# An antibody Fv against the BON domain of OsmY

The starting design is an antibody Fv that sits with both chains against the BON domain of osmotically-inducible protein Y (OsmY) from Escherichia coli. All structures and binding effects described here are computed, and none has been measured.

Target sequence: GDTATTSEIKAKLLADDIVPSRHVKVETTDGVVQLSGTVDSQAQSDRAESIAKAVDGVKSVKNDLKTK

Starting design: VH: EVQLLESGGGLVQPGGSLRLSCAASGFTISDYDMSWVRQAPGKGLEWVSSIMADDGETYYADSVKGRFTISRDNSKNTLYLQMNSLRAEDTAVYYCARRINEDGLTDSGMDVWGQGTTVTVSS VL: QAVLTQPASLSASPGASASLTCTLRSGINVGYLSIYWYQQKPGSPPQYLLRYLSDSNKQQGSGVPSRFSGSKDASANAGILLISGLQSEDEADYYCMIEHRGASVFGGGTKLTVL

Binder residues carry HC for the heavy chain or LC for the light chain, and residues without a prefix belong to the target. Numbering is sequential along each chain and follows no antibody scheme.

The two chains meet around the target's R22. HC M52 and HC Y59 lie against it, LC E99 forms a salt bridge with it, and LC S104 and the backbone of LC G102 add hydrogen bonds. Elsewhere the light chain covers A15, D17, I18 and the stretch from D40 to Q44, while CDR-H3 reaches H23, T38, K66 and K68. This design is the first lead, and each mutant is built on the current lead and compared with it.

## The surface around D17, R22 and H23

LC R101->D is predicted to bind far worse. The arginine rests on A15, hydrogen-bonds to its backbone and pairs with D17, whereas the mutant has no reliable pose. A short, negative side chain probably cannot reach A15 and may repel D17.

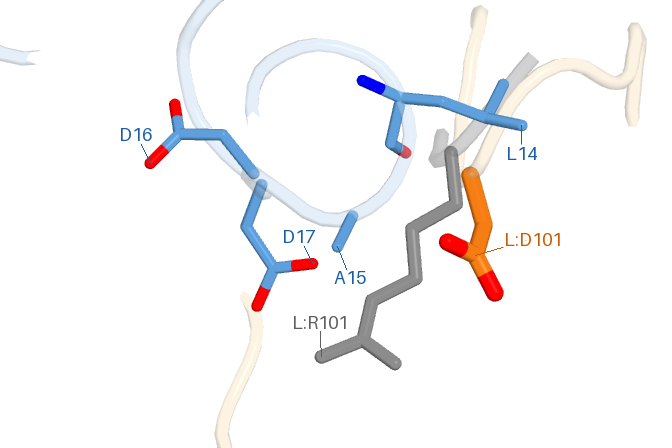
LC R101->D beside target L14 to D17, with the old side chain in gray, the new one in orange and the target residues in blue. These views use one predicted model apiece and draw its polar contacts as dashes; some don't hold up in repeat predictions, and the text doesn't count them.

HC S50->W + HC Y59->E + HC T106->Q is expected to hurt. The glutamate trades packing against R22 for a salt bridge, and the tryptophan finds no lasting partner. The glutamine touches H23 without the threonine's hydrogen bond to it. Further salt bridges appear elsewhere, so adding charge pairs does not guarantee a gain.

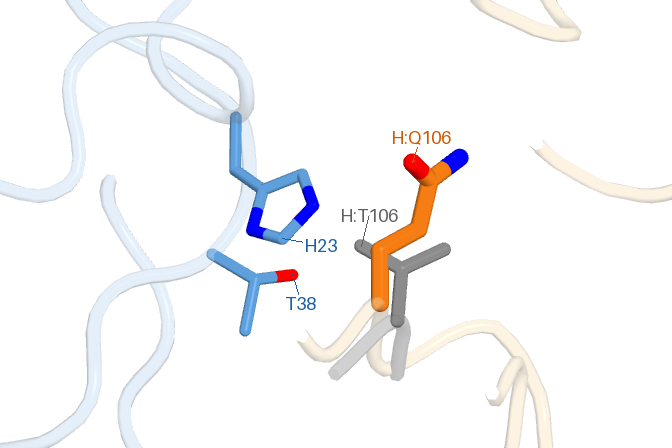
HC T106->Q with target H23 and T38.

HC M52->W + HC D107->Y is strongly disfavored by the calculation. Large rings replace a flexible methionine against R22 and an aspartate paired with K68, and no dependable pose emerges. Crowding and the lost charge pair are both possible causes.

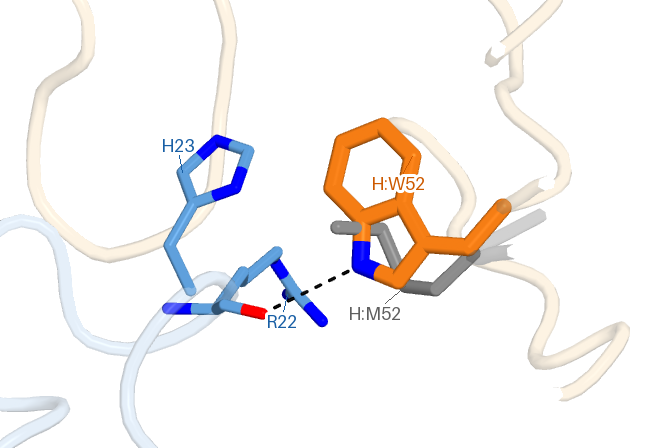
HC M52->W with target R22 and H23.

## The I18 patch and the T38, D40 and K68 region

HC D54->S + LC Y32->G is predicted to bind worse. Glycine keeps the backbone hydrogen bond to Q44 but gives up the ring's contact with I18 and A43. Neither residue at HC 54 steadily touches the target here, although heavy-chain contacts with R22 and H23 also disappear. The cost cannot be assigned to either change alone.

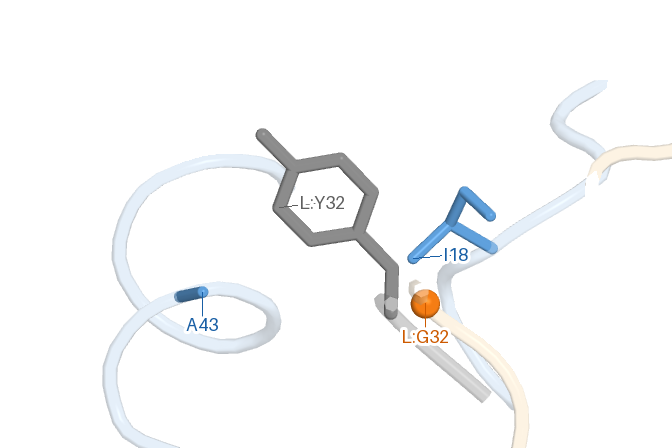
LC Y32->G with target I18 and A43.

For HC Y59->E + HC D107->E + LC H100->Y, the prediction is much worse binding. The original residues meet R22, K68 and D17 respectively, so separate parts of the interface are disturbed together. The mutant has no trustworthy pose to show which matters most.

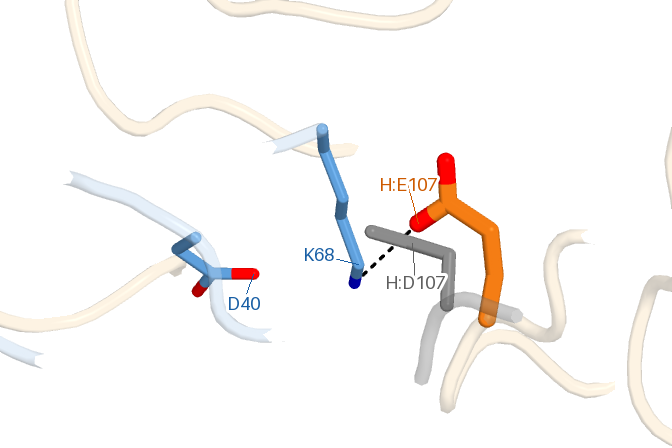
HC D107->E with target D40 and K68.

HC L105->N + LC S104->Q is disfavored. The leucine spans T38 and K66, while asparagine gains a hydrogen bond to T38 but leaves K66. The glutamine loses the serine's hydrogen bond to R22, perhaps because a longer side chain places its polar group poorly.

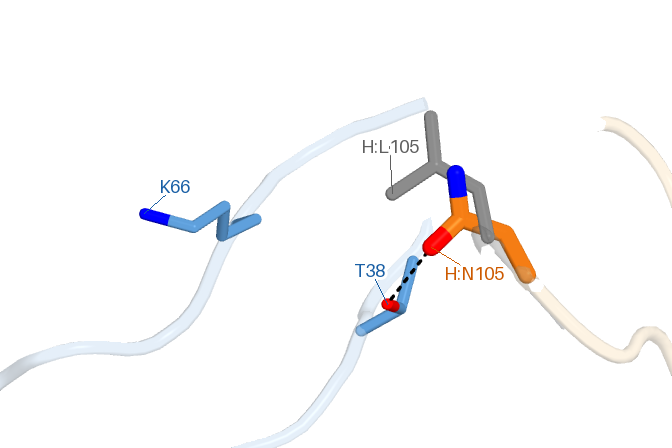
HC L105->N with target T38 and K66.

LC Y32->F + LC R51->Q + LC E99->D is expected to hurt badly, and its placement on the target is uncertain. Removing the positive LC R51 from beside K68 looks reasonable, and phenylalanine retains a ring for I18 and A43. The shorter acid may fail to reach R22, but that change is not tested alone.

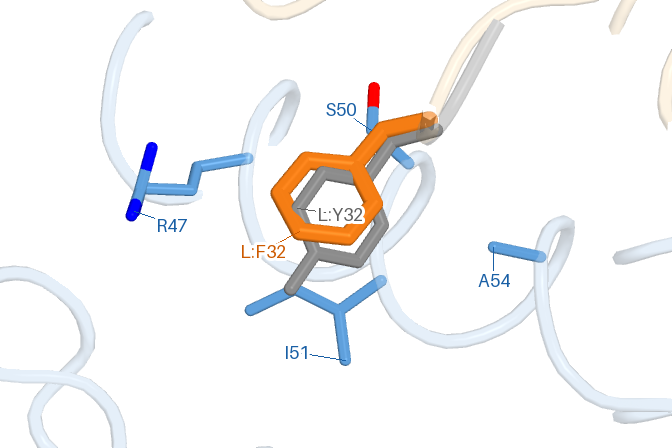
LC Y32->F with target R47, S50, I51 and A54, the old binder overlaid on the new pose.

HC T106->P + HC D107->S + LC L53->Y is predicted to bind far better and becomes the current lead. Proline gives up hydrogen bonds to H23 and K68, settles against T38 and may stiffen the loop. Serine holds K68 by a hydrogen bond in place of a salt bridge, while removing a negative charge near D40. Tyrosine keeps the leucine's contact with D40 and adds packing and a hydrogen bond at S41. Elsewhere, HC D54 now pairs with K25 and LC Y36 bonds to K68. The credit belongs to the combination.

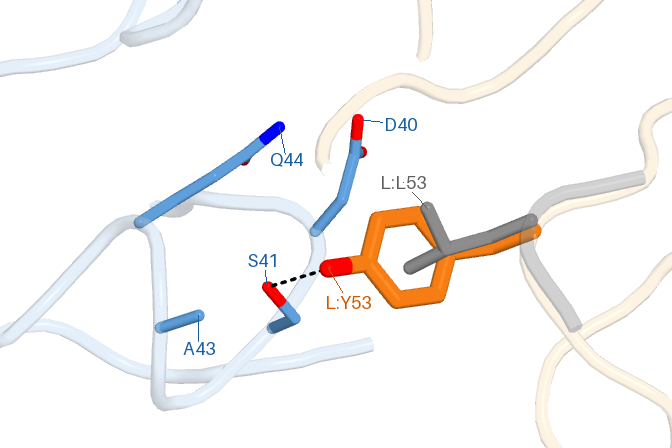
LC L53->Y with target D40, S41, A43 and Q44.

## The charges at K25, D17 and K68

HC D54->S + LC H100->Y is predicted to bind worse than this new lead. Serine loses the salt bridge to K25, and neighboring HC D55 loses its own. Tyrosine, like the histidine before it, touches and hydrogen-bonds to D17.

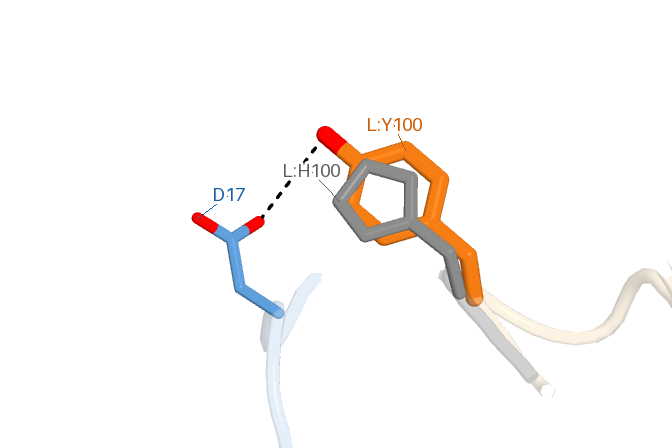
LC H100->Y with target D17.

LC H100->Y alone leaves predicted binding about the same and is not kept. The ring still lies against D17, though the hydrogen bond to that residue's backbone is gone. This suggests that the previous loss comes mainly from HC D54->S and the broken pairing with K25.

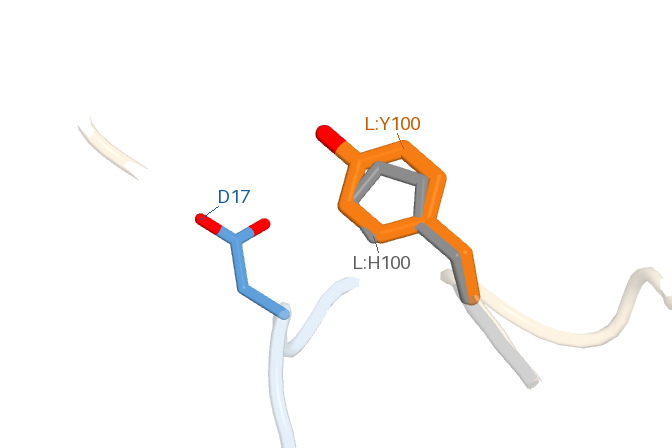
The single change LC H100->Y beside target D17.

HC G104->S + HC S107->D + LC S104->D is disfavored by the calculation. Hydrogen bonds to K68 and R22 become salt bridges, while HC 104 still has no steady partner. However, HC M52 leaves R22, HC D55 leaves K25 and HC L105 leaves T38. The new pairs may not repay these losses and the cost of stripping water from charged groups.

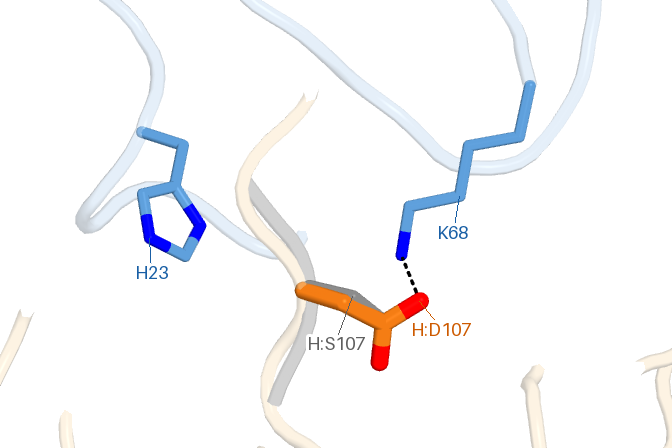
HC S107->D with target H23 and K68.

## CDR-L1 beside I18 and A43

HC D55->E + HC S108->T + LC Y32->I is expected to hurt severely. It lengthens an acid paired with K25, adds a branch to a serine that grazes H23 and K68, and replaces the ring against I18 and A43. No reliable pose results, so contacts cannot identify the cause.

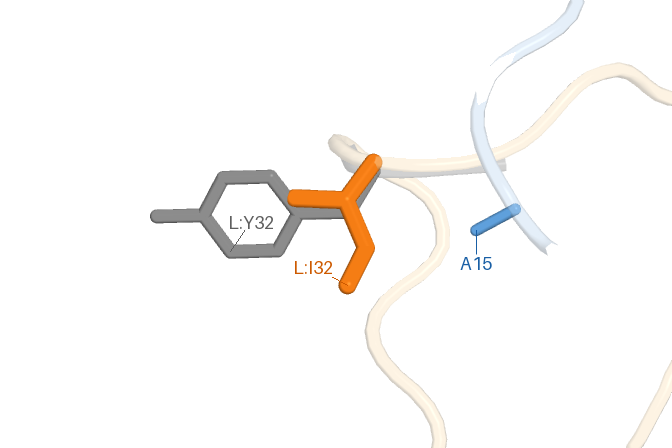
LC Y32->I with target A15, the old binder overlaid on the new pose.

LC G31->E + LC Y32->G is favored and becomes the current lead. The glutamate has no steady target contact, and glycine keeps only the backbone bond to Q44. Meanwhile LC I28 comes against D17 and HC M52 against H23, as some contacts with D40 and D17 lapse. The loop may rearrange, but the contacts do not clearly explain the gain. The same glycine appeared in a disfavored mutant earlier, so its value may depend on its surroundings.

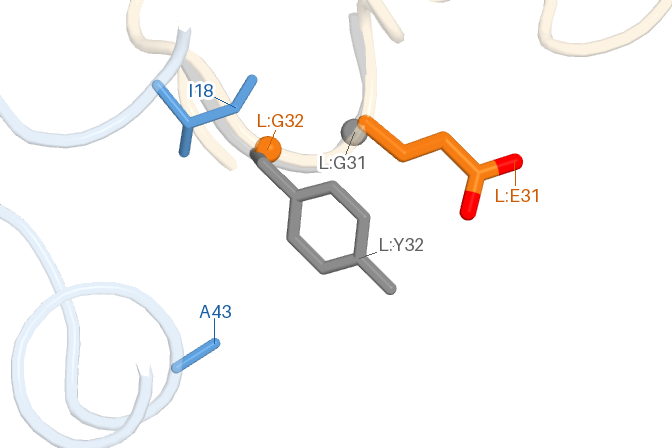
LC G31->E + LC Y32->G with target I18 and A43.

## The heavy-chain loops and CDR-L3 around R22

HC M52->E + LC H100->K is predicted to bind far worse, with no dependable pose. An acid near R22 and a base near D17 look complementary on paper. Yet the methionine lies against R22 and H23, and the histidine against D17, and that fit may matter more than matching charges.

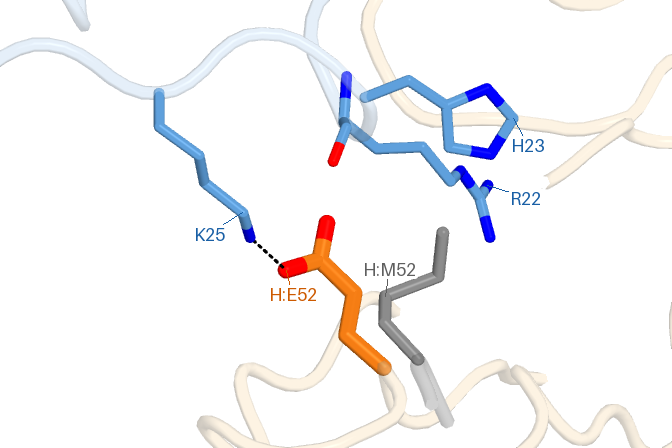
HC M52->E with target R22, H23 and K25.

HC M52->H + HC D54->W + HC S107->M is strongly disfavored. Histidine stays on R22 and bonds to its backbone but leaves H23. Tryptophan lies against G37 in place of pairing with K25, and methionine cannot keep the serine's hydrogen bond to K68. Losing these polar contacts with the lysines plausibly outweighs the new bonds to R22.

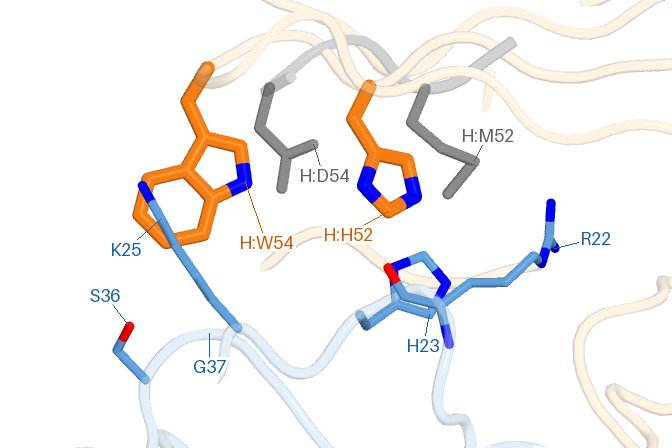
HC M52->H + HC D54->W with target R22, H23, K25 and G37.

With HC P106->N + LC R51->Q + LC G102->V, binding is expected to be much worse, and the pose is unresolved. The proline against H23 and T38 is removed, and valine may crowd the spot where the glycine backbone meets R22. Again, removing the charge beside K68 does not rescue a combination, and its own effect stays unknown.

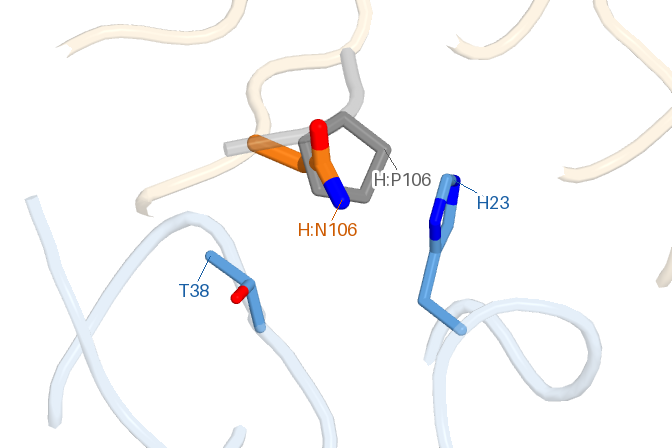
HC P106->N with target H23 and T38.

HC L105->V + HC S107->D + LC H100->Y is predicted to bind far worse. Valine keeps T38 but loses K66, aspartate restores the salt bridge to K68, and HC P106 slips off T38. The tyrosine remains on D17 and was neutral alone in an earlier lead, which points toward the heavy-chain changes.

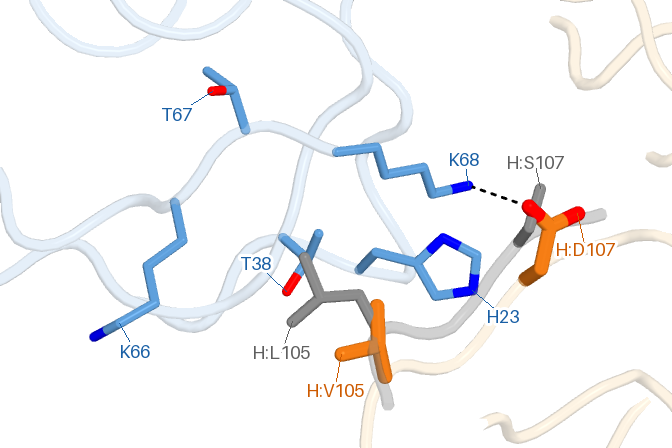
HC L105->V + HC S107->D with target H23, T38 and K66 to K68.

LC R101->Y is heavily disfavored and yields no reliable pose. Tyrosine offers bulk and a hydroxyl but cannot form a salt bridge with D17. Since aspartate also fares badly here as a single change, arginine's positive charge and its reach to A15 probably anchor this edge.

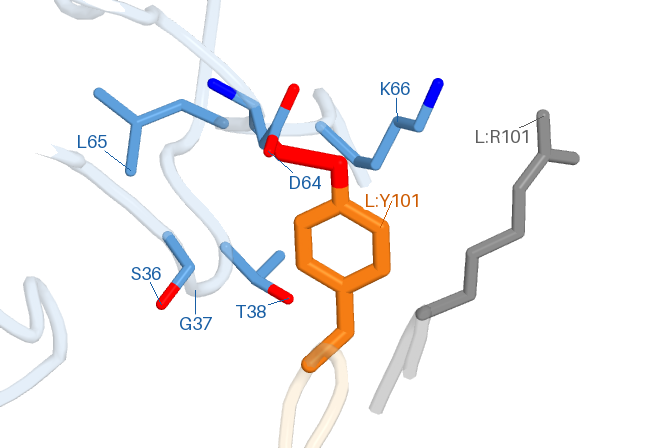
LC R101->Y with target S36 to T38 and D64 to K66, the old binder overlaid on the new pose.

HC S108->D is expected to help slightly and is kept. The serine only grazes the target, whereas aspartate pairs with R22 and both touches and hydrogen-bonds to H23. The gain may be small because HC D33 and HC P106 lose contacts with H23, and LC S104 loses its bond to R22.

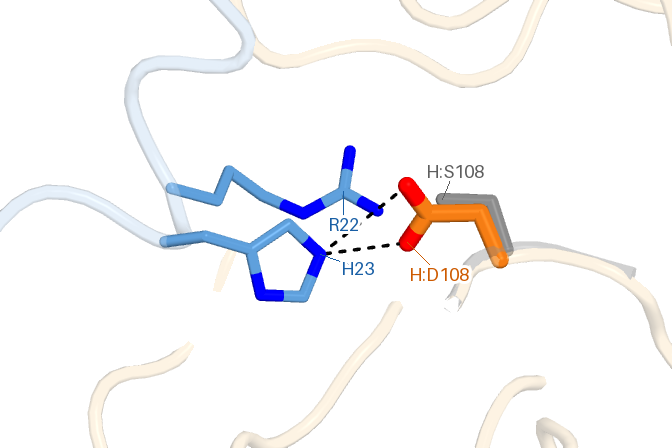
HC S108->D with target R22 and H23.

## The whole interface

The best design carries HC T106->P + HC D107->S + HC S108->D + LC G31->E + LC Y32->G + LC L53->Y. It is predicted to bind far better than the start, and its interface is modelled with confidence.

Final design: VH: EVQLLESGGGLVQPGGSLRLSCAASGFTISDYDMSWVRQAPGKGLEWVSSIMADDGETYYADSVKGRFTISRDNSKNTLYLQMNSLRAEDTAVYYCARRINEDGLPSDGMDVWGQGTTVTVSS VL: QAVLTQPASLSASPGASASLTCTLRSGINVEGLSIYWYQQKPGSPPQYLLRYYSDSNKQQGSGVPSRFSGSKDASANAGILLISGLQSEDEADYYCMIEHRGASVFGGGTKLTVL

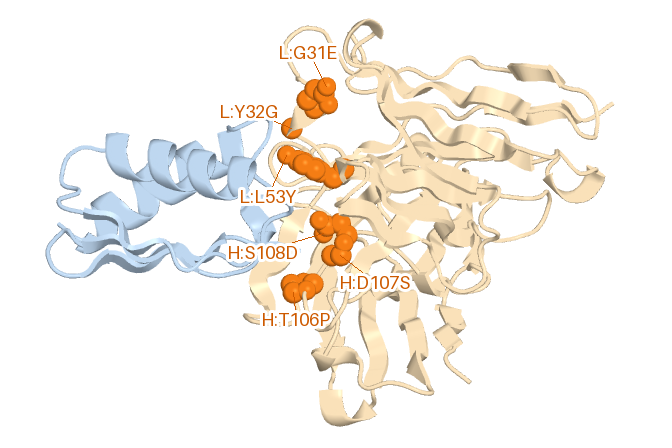
The final complex, with the target in pale blue, the binder in pale orange and side chains that differ from the start as orange spheres.

The predictions favor a binder that surrounds R22 and H23 with both packing and charge: methionine at HC 52, tyrosine at HC 59, acids at LC 99 and HC 108, and the glycine backbone at LC 102. The clearest single preference is for arginine at LC 101, facing A15 and D17. Beside it, LC 100 accepts histidine or tyrosine, while K25 is well served by aspartates at HC 54 and HC 55.

Along T38, S41 and K68, the favored side chains are uncharged: leucine and proline at HC 105 and HC 106, serine at HC 107 and tyrosine at LC 53. These were tested only in combinations, as was glycine at LC 32, which is favored alongside glutamate at LC 31.

The calculation argues against replacing LC R101. It also disfavors the combinations that replace HC M52, break the pairing with K25 or return an acid to HC 107. On this target, an added salt bridge is a poor guide to predicted binding unless the contacts it displaces are weighed too.